# Designing a nanobody against FliT

Target, flagellar protein FliT from Bacillaceae: MSAVKILLEITKNLFDHVSKGLPKEEREPYIERLNELLDQRQAIMDKLPSEYSDEDQRMGQMIVKMNETIEPLLVRQFEEIKHNLSMMKKKKEKNVQYANPYQTLSADGMYFDKKN

Starting nanobody, numbered sequentially like the target: QVQLVETGGGLVQAGGSLRLSCAASGRTKRLAGMAWFRQAPGTEREFVALIQIWLPPLYADSVKGRFVISRDNDKNMAYLQMNSLKSEDTAIYYCGARGFGLGSSSITPRDFQYWGQGTQVTVSS

A model of the two together, with the target as the first chain:
Amino acid sequence: MSAVKILLEITKNLFDHVSKGLPKEEREPYIERLNELLDQRQAIMDKLPSEYSDEDQRMGQMIVKMNETIEPLLVRQFEEIKHNLSMMKKKKEKNVQYANPYQTLSADGMYFDKKN
Amino acid sequence: QVQLVETGGGLVQAGGSLRLSCAASGRTKRLAGMAWFRQAPGTEREFVALIQIWLPPLYADSVKGRFVISRDNDKNMAYLQMNSLKSEDTAIYYCGARGFGLGSSSITPRDFQYWGQGTQVTVSS
């Protein structure tokens, strides 16, 4: 199975997950799964070839099209998570640290902006 | 880290041509796209052209038919062939790169992680 086809399958899983939206309660399992999917995607993207067959090109276009839907949803969910963590800090002040789900995104390129 | 260096700017008469080059160095295997933006004094940085993985190039309407973006993946180079230059093309041209990620149709400067220092293009009449 080509790296592009594996990436397409991971992207479909990410699409389905993000399309469900942040749950109102018990968000940690959702965020953990989101980070797992993003990590899997990064790992496959690191293995992409330098040249693509016609079939890989068609699958690549499908991946980009789905990602155009995924990205706005991720940005919105990321901003909501960030806002909620900020509100928790103000109320609890200094004694509780949760793992920030954004820290499990790749070192290169899947962060949605350090300044957002 | 990726570093971008633009070359090829200069002074040219209206109707003339220039070819800009953008050389990427560092961790370049992860570049999903490369783009050209430009900025004239007193304006915001304006999209010019984008070349990215799997998709055809995109152009700003103001340059369609006159400018051609291309990419040499082996050399990690992007090029902008600028033909039929007009005085309104005068600007500093910046190369931008989208690091890790899938291609995107976004042309917003915030969505590009790496930038060069720019090269001046001046079109005289």

All structures and binding outcomes here are computed, not measured.

## 1. Arg30→Lys/Gln52→His

Problem: Does the Arg30→Lys/Gln52→His mutant show enhanced predicted affinity over the starting design?

Solution: Yes, enhanced, and both substitutions are kept. The starting nanobody cannot be placed reliably on FliT. Now Lys30 in CDR1 forms a salt bridge with target Asp46, while His52 in CDR2 grazes target Val64. Neither substitution can be credited alone.

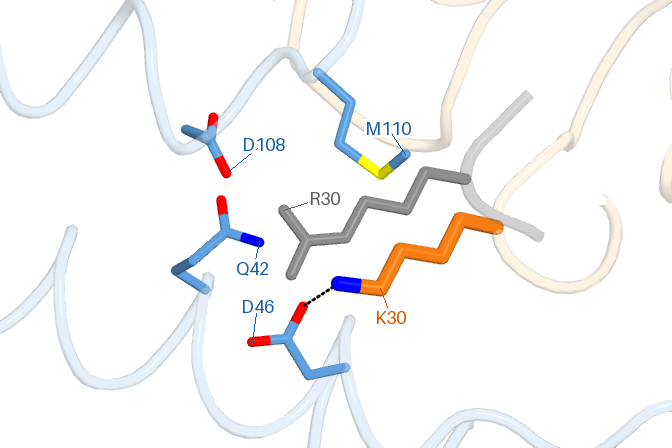
Arg30→Lys (old side chain gray, new orange) with target Gln42 and Asp46 (blue). Throughout, dashed lines are the polar contacts of just the one model drawn; the text goes by what most predictions agree on, which may be fewer bonds.

## 2. Arg98→Glu

Problem: Were the binder to carry Arg98→Glu, how would it fare relative to the best design so far?

Solution: Likely far worse, so Arg98 stays. This CDR3 arginine has no consistent target contact, yet with glutamate the binder's whole placement becomes uncertain. Charge reversal may be responsible, but the contacts do not explain the loss.

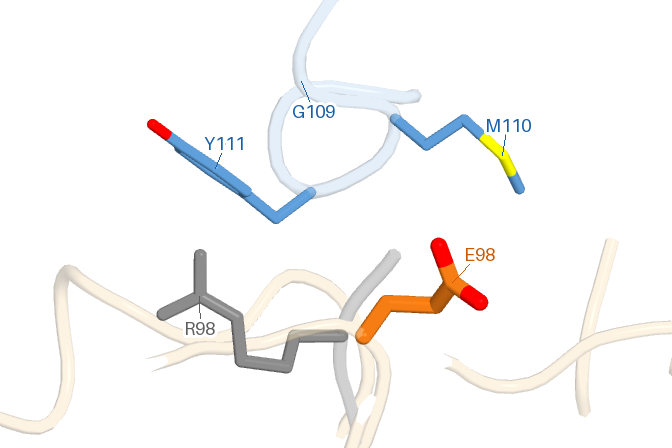
Arg98→Glu, overlaid on the earlier pose, with target Gly109, Met110 and Tyr111.

## 3. Gly103→Arg

Problem: True or false: Gly103→Arg would outperform the best design so far.

Solution: True, it is predicted to bind better and is kept. Gly103 in CDR3 offers target Glu71 only a backbone hydrogen bond. Arginine packs against that glutamate and pairs with its charge, which probably drives the gain. Binder Gly101 also gains a backbone hydrogen bond to target Asn67, although binder Ser105 stops packing against target Glu68.

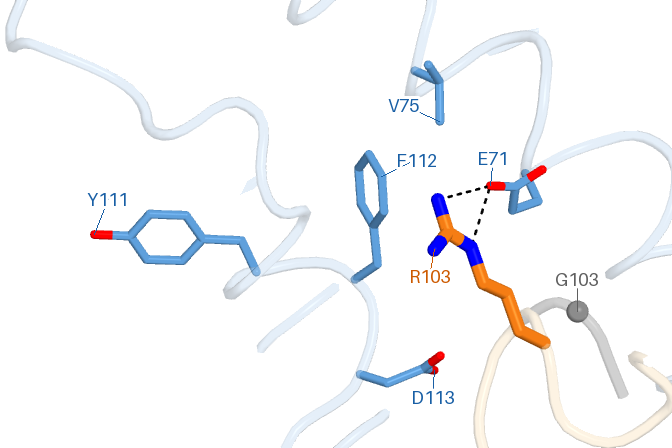
Gly103→Arg with target Glu71 and Val75.

## 4. Arg98→Glu

Problem: With binder Arg103 in place, does Arg98→Glu enhance predicted affinity over the best design so far?

Solution: No, it is greatly diminished, and Arg98 again stays. The arginine still lacks a regular partner on FliT, and glutamate again leaves no reliable binding arrangement. The penalty persists in a second background, unexplained by the contacts.

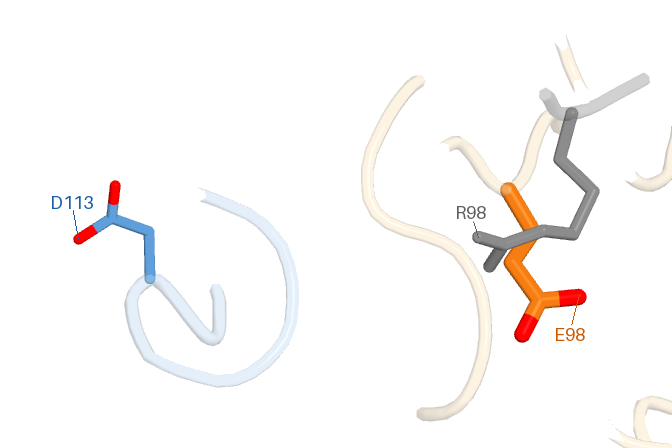
Arg98→Glu with target Asp113.

## 5. Ile53→Val

Problem: How would a binder carrying Ile53→Val compare with the best design so far?

Solution: Likely better, and valine is carried forward. Both branched, hydrophobic side chains rest against target Tyr52 from CDR2, so the smaller one appears sufficient. The position loses its backbone hydrogen bond to target Gln57, however, and the contacts give no clear reason for the gain.

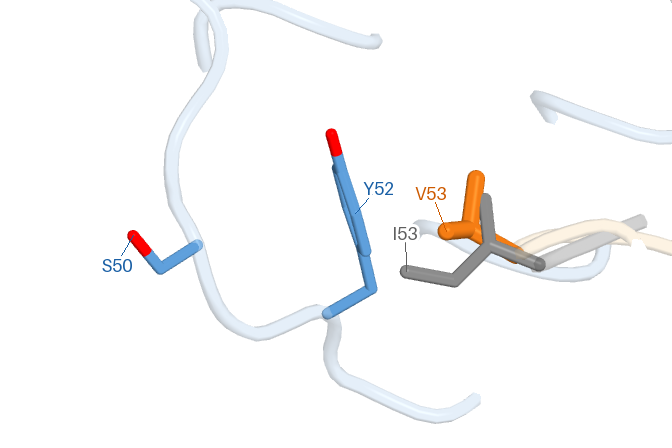
Ile53→Val with target Ser50 and Tyr52.

## 6. Phe100→Leu

Problem: True or false: Phe100→Leu would beat the best design so far.

Solution: False, it is predicted to underperform, and Phe100 stays. This CDR3 ring lies against target Met45 and Leu48, whereas leucine only brushes Leu48. The smaller side chain probably cannot cover this hydrophobic patch.

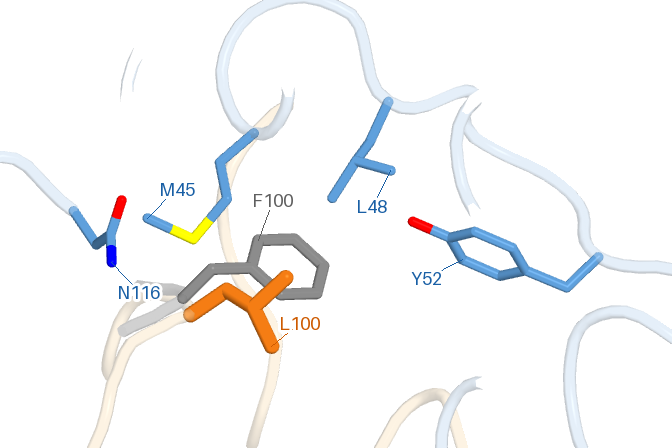
Phe100→Leu with target Met45, Leu48 and Tyr52.

## 7. Asp111→Met/Gln113→Leu

Problem: Does Asp111→Met/Gln113→Leu show higher modelled affinity than the best design so far?

Solution: No, much lower, and neither substitution is kept. In CDR3, Asp111 has no stable target contact and Gln113 just reaches target Asp113. In the mutant, Leu113 packs against target Tyr111 and Met111 skims it. That added packing does not explain the decline. Losing polar groups may unsettle the loop, but the two effects cannot be separated.

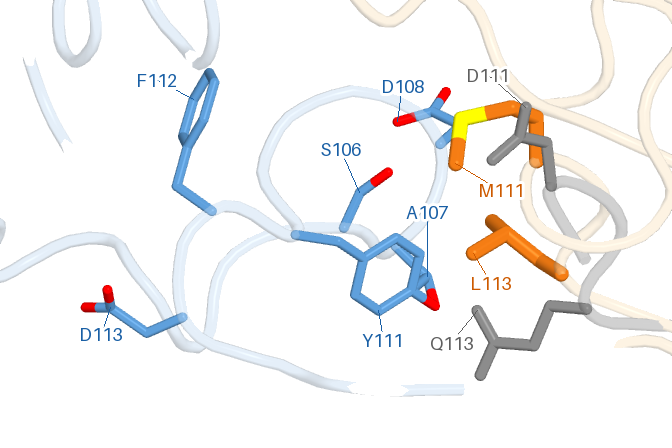
Asp111→Met/Gln113→Leu with target Tyr111, Phe112 and Asp113.

## 8. Arg103→Leu

Problem: Were the binder to carry Arg103→Leu, how would it compare with the best design so far?

Solution: Likely far worse, so Arg103 remains. Leucine still packs against target Glu71 but cannot form the salt bridge, and binder Gly101 loses its backbone hydrogen bond to target Asn67. This suggests that arginine's charge matters beyond its bulk.

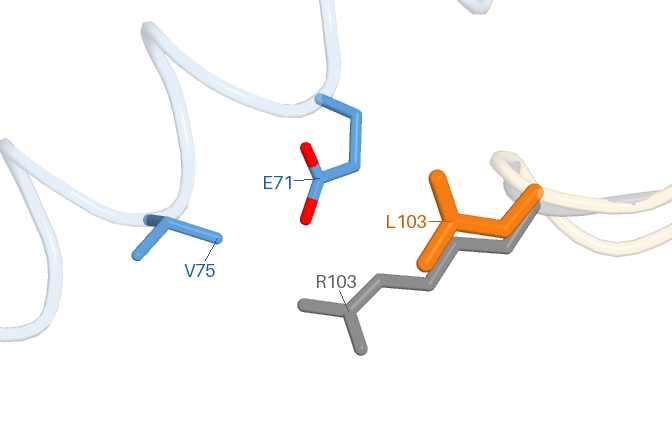
Arg103→Leu with target Glu71 and Val75.

## 9. Leu55→Tyr

Problem: True or false: the Leu55→Tyr mutant would outperform the best design so far.

Solution: False, it is expected to bind much more weakly, and Leu55 stays. This CDR2 leucine sits against target Gln61 and Val64. Tyrosine retains only Gln61, and the binder shifts position, perhaps because the large, rigid ring fits this helix surface poorly.

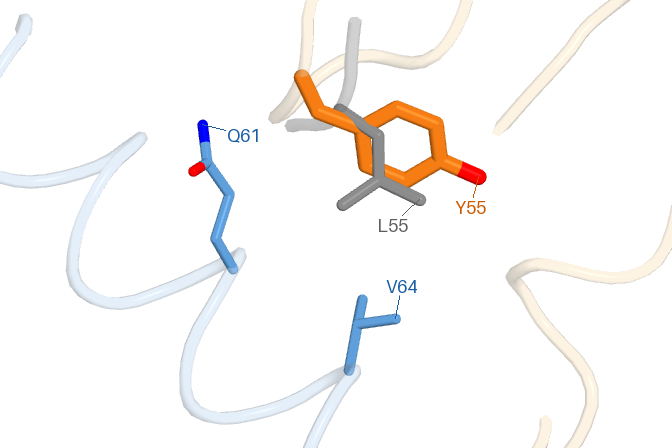
Leu55→Tyr with target Gln61 and Val64.

## 10. Pro109→Tyr

Problem: Does Pro109→Tyr enhance computed affinity over the best design so far?

Solution: No, it is comparable, and Pro109 is retained. Neither residue at this CDR3 position touches FliT consistently, so the aromatic ring probably has little to contribute.

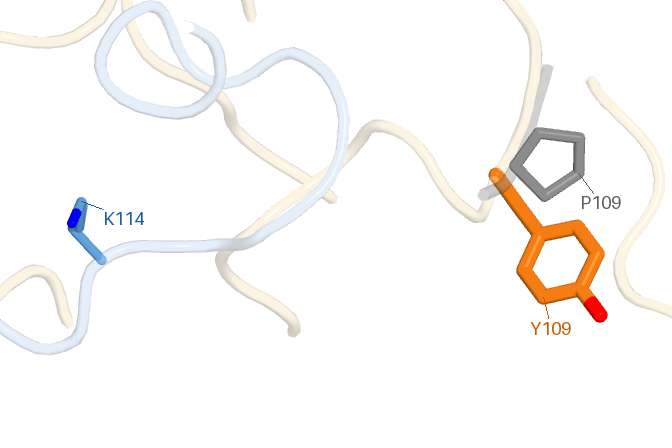
Pro109→Tyr with target Lys114.

## 11. Ser105→Lys

Problem: How would a binder with Ser105→Lys fare relative to the best design so far?

Solution: Likely worse, so Ser105 stays. This CDR3 serine lightly touches target Val64 and Glu68. Lysine forms a salt bridge with Glu68, and binder Ser104 gains packing against Val64. However, binder Trp54 loses its packing against target Val64, as does binder Leu102 against target Arg41. These losses may outweigh the new charge pair.

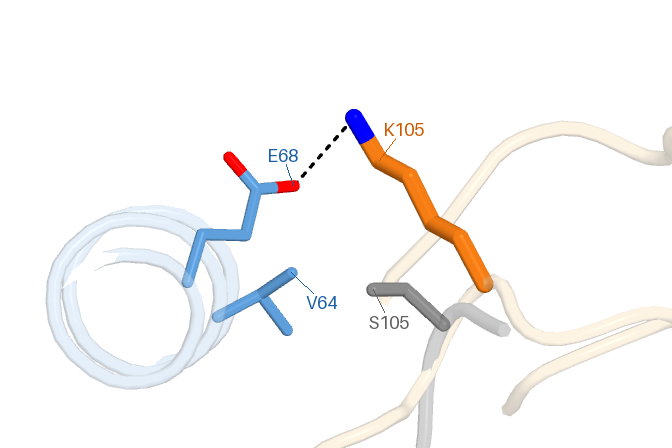
Ser105→Lys with target Val64 and Glu68.

## 12. Leu55→Ile

Problem: True or false: Leu55→Ile would surpass the best design so far.

Solution: False, the two are predicted to tie, and Leu55 stays. Isoleucine preserves the contacts with target Gln61 and Val64, although binder Trp54 no longer packs against Val64. Given the tyrosine result, this position seems to suit a medium-sized aliphatic side chain.

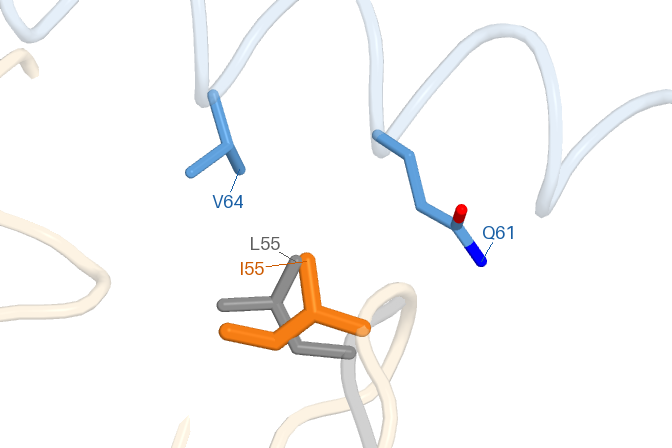
Leu55→Ile with target Gln61 and Val64.

## 13. Ser104→Asp

Problem: Does Ser104→Asp show enhanced predicted affinity over the best design so far?

Solution: Yes, enhanced, and aspartate is kept. Ser104 in CDR3 only grazes target Val64, while aspartate packs against it. Binder Gly101 also gains a backbone hydrogen bond to target Arg41. These gains apparently outweigh a like charge near target Asp113 and the packing lost between binder Trp54 and target Gln57, and between binder Leu102 and target Arg41.

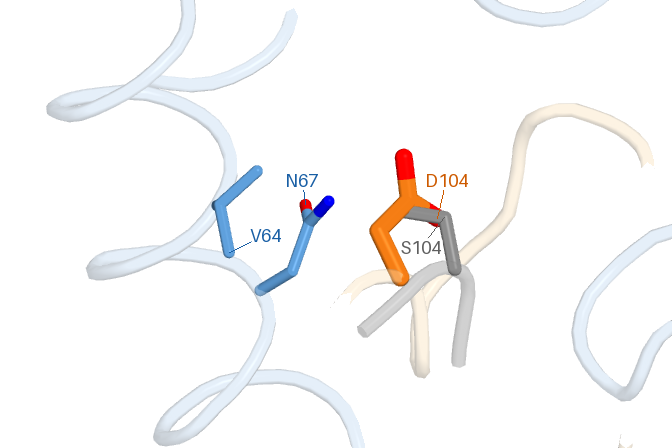
Ser104→Asp with target Val64 and Asn67.

## 14. Tyr114→Trp

Problem: Were the binder to carry Tyr114→Trp, how would it compare with the best design so far?

Solution: Likely on par, so Tyr114 remains. This CDR3 tyrosine has no persistent target contact. Tryptophan just reaches target Asn116, against which binder Arg27 now packs. Contacts with this terminal, possibly mobile residue seem to add little.

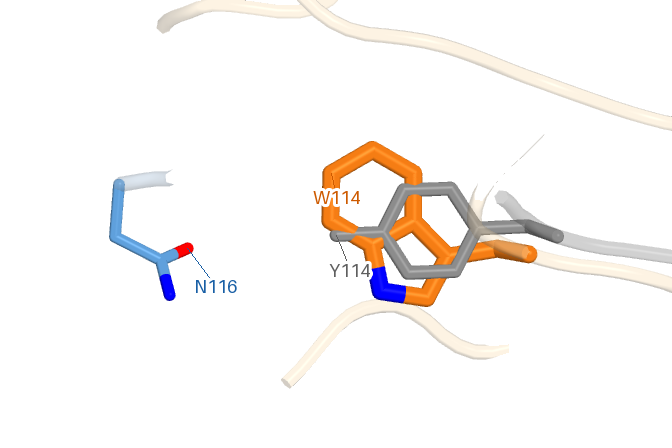
Tyr114→Trp with target Asn116.

## 15. Trp54→Lys

Problem: True or false: Trp54→Lys would outperform the best design so far.

Solution: False, it is predicted to fall far behind, and Trp54 stays. This CDR2 tryptophan nestles among target Leu48, Tyr52, Gly60, Ile63 and Val64, with a backbone hydrogen bond to target Gln61. With lysine, no dependable pose emerges. A slender, charged side chain probably cannot replace the broad ring in this largely hydrophobic site.

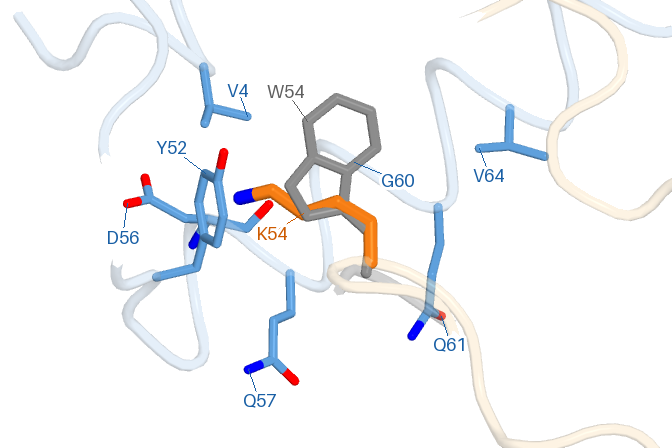
Trp54→Lys, overlaid on the earlier pose, with target Tyr52, Gly60, Gln61 and Val64.

## 16. Phe100→Tyr/Arg103→His

Problem: Does Phe100→Tyr/Arg103→His enhance modelled affinity over the best design so far?

Solution: No, it is diminished, and neither substitution is kept. Tyrosine maintains the packing against target Met45 and Leu48 and adds a hydrogen bond to target Tyr52. Histidine lies against target Glu71 without arginine's salt bridge. Elsewhere in the binder, Asp104 gains a hydrogen bond to target Asn67, Trp54 trades target Val64 for Gln57, and Leu55 stops packing against target Gln61. The missing salt bridge is a plausible cause, as with Arg103→Leu, but tyrosine's own effect is unknown.

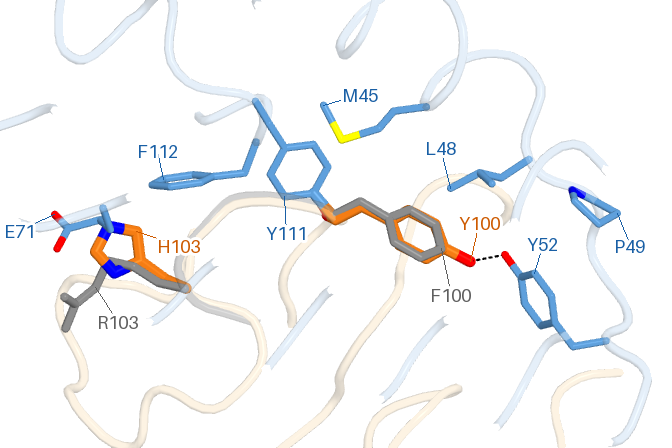
Phe100→Tyr/Arg103→His with target Met45, Leu48, Tyr52 and Glu71.

## What FliT wants from a binder

The best design overall carries Arg30→Lys/Gln52→His/Ile53→Val/Gly103→Arg/Ser104→Asp. It is predicted to bind far better than the starting nanobody, through a confidently modelled interface.

Final sequence: QVQLVETGGGLVQAGGSLRLSCAASGRTKKLAGMAWFRQAPGTEREFVALIHVWLPPLYADSVKGRFVISRDNDKNMAYLQMNSLKSEDTAIYYCGARGFGLRDSSITPRDFQYWGQGTQVTVSS

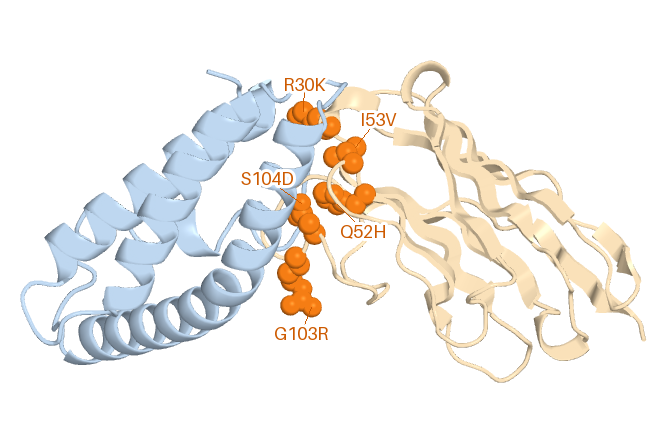
The final complex, with FliT pale blue, the nanobody pale orange and the substituted side chains as orange spheres.

The predictions favor a hydrophobic anchor built from CDR2 and CDR3. Binder position 54 suits a broad aromatic ring among target Leu48, Tyr52, Ile63 and Val64, flanked by a compact valine at binder position 53 and leucine or isoleucine at 55. Binder Phe100 extends the coverage to target Met45.

Around this anchor, they favor specific polar contacts. Binder Arg103 supplies a long, positive side chain for target Glu71, the backbone of binder Gly101 bonds to target Arg41 and Asn67, and binder Leu102 packs against target Asn67, Ile70 and Glu71. Short side chains follow, with binder Asp104 against target Val64 and binder Ser105 hydrogen-bonded to target Glu68. In the final model, binder Arg98 forms a salt bridge with target Asp113, which may explain why glutamate fares so poorly in its place. Binder Gln113 bonds to the backbone of that same aspartate.

In the binder, the predictions argue against lysine at 54 or 105, tyrosine at 55, glutamate at 98, leucine at 100, losing the charge at 103, and making 111 and 113 hydrophobic together. Larger rings at 109 or 114 bring no predicted benefit.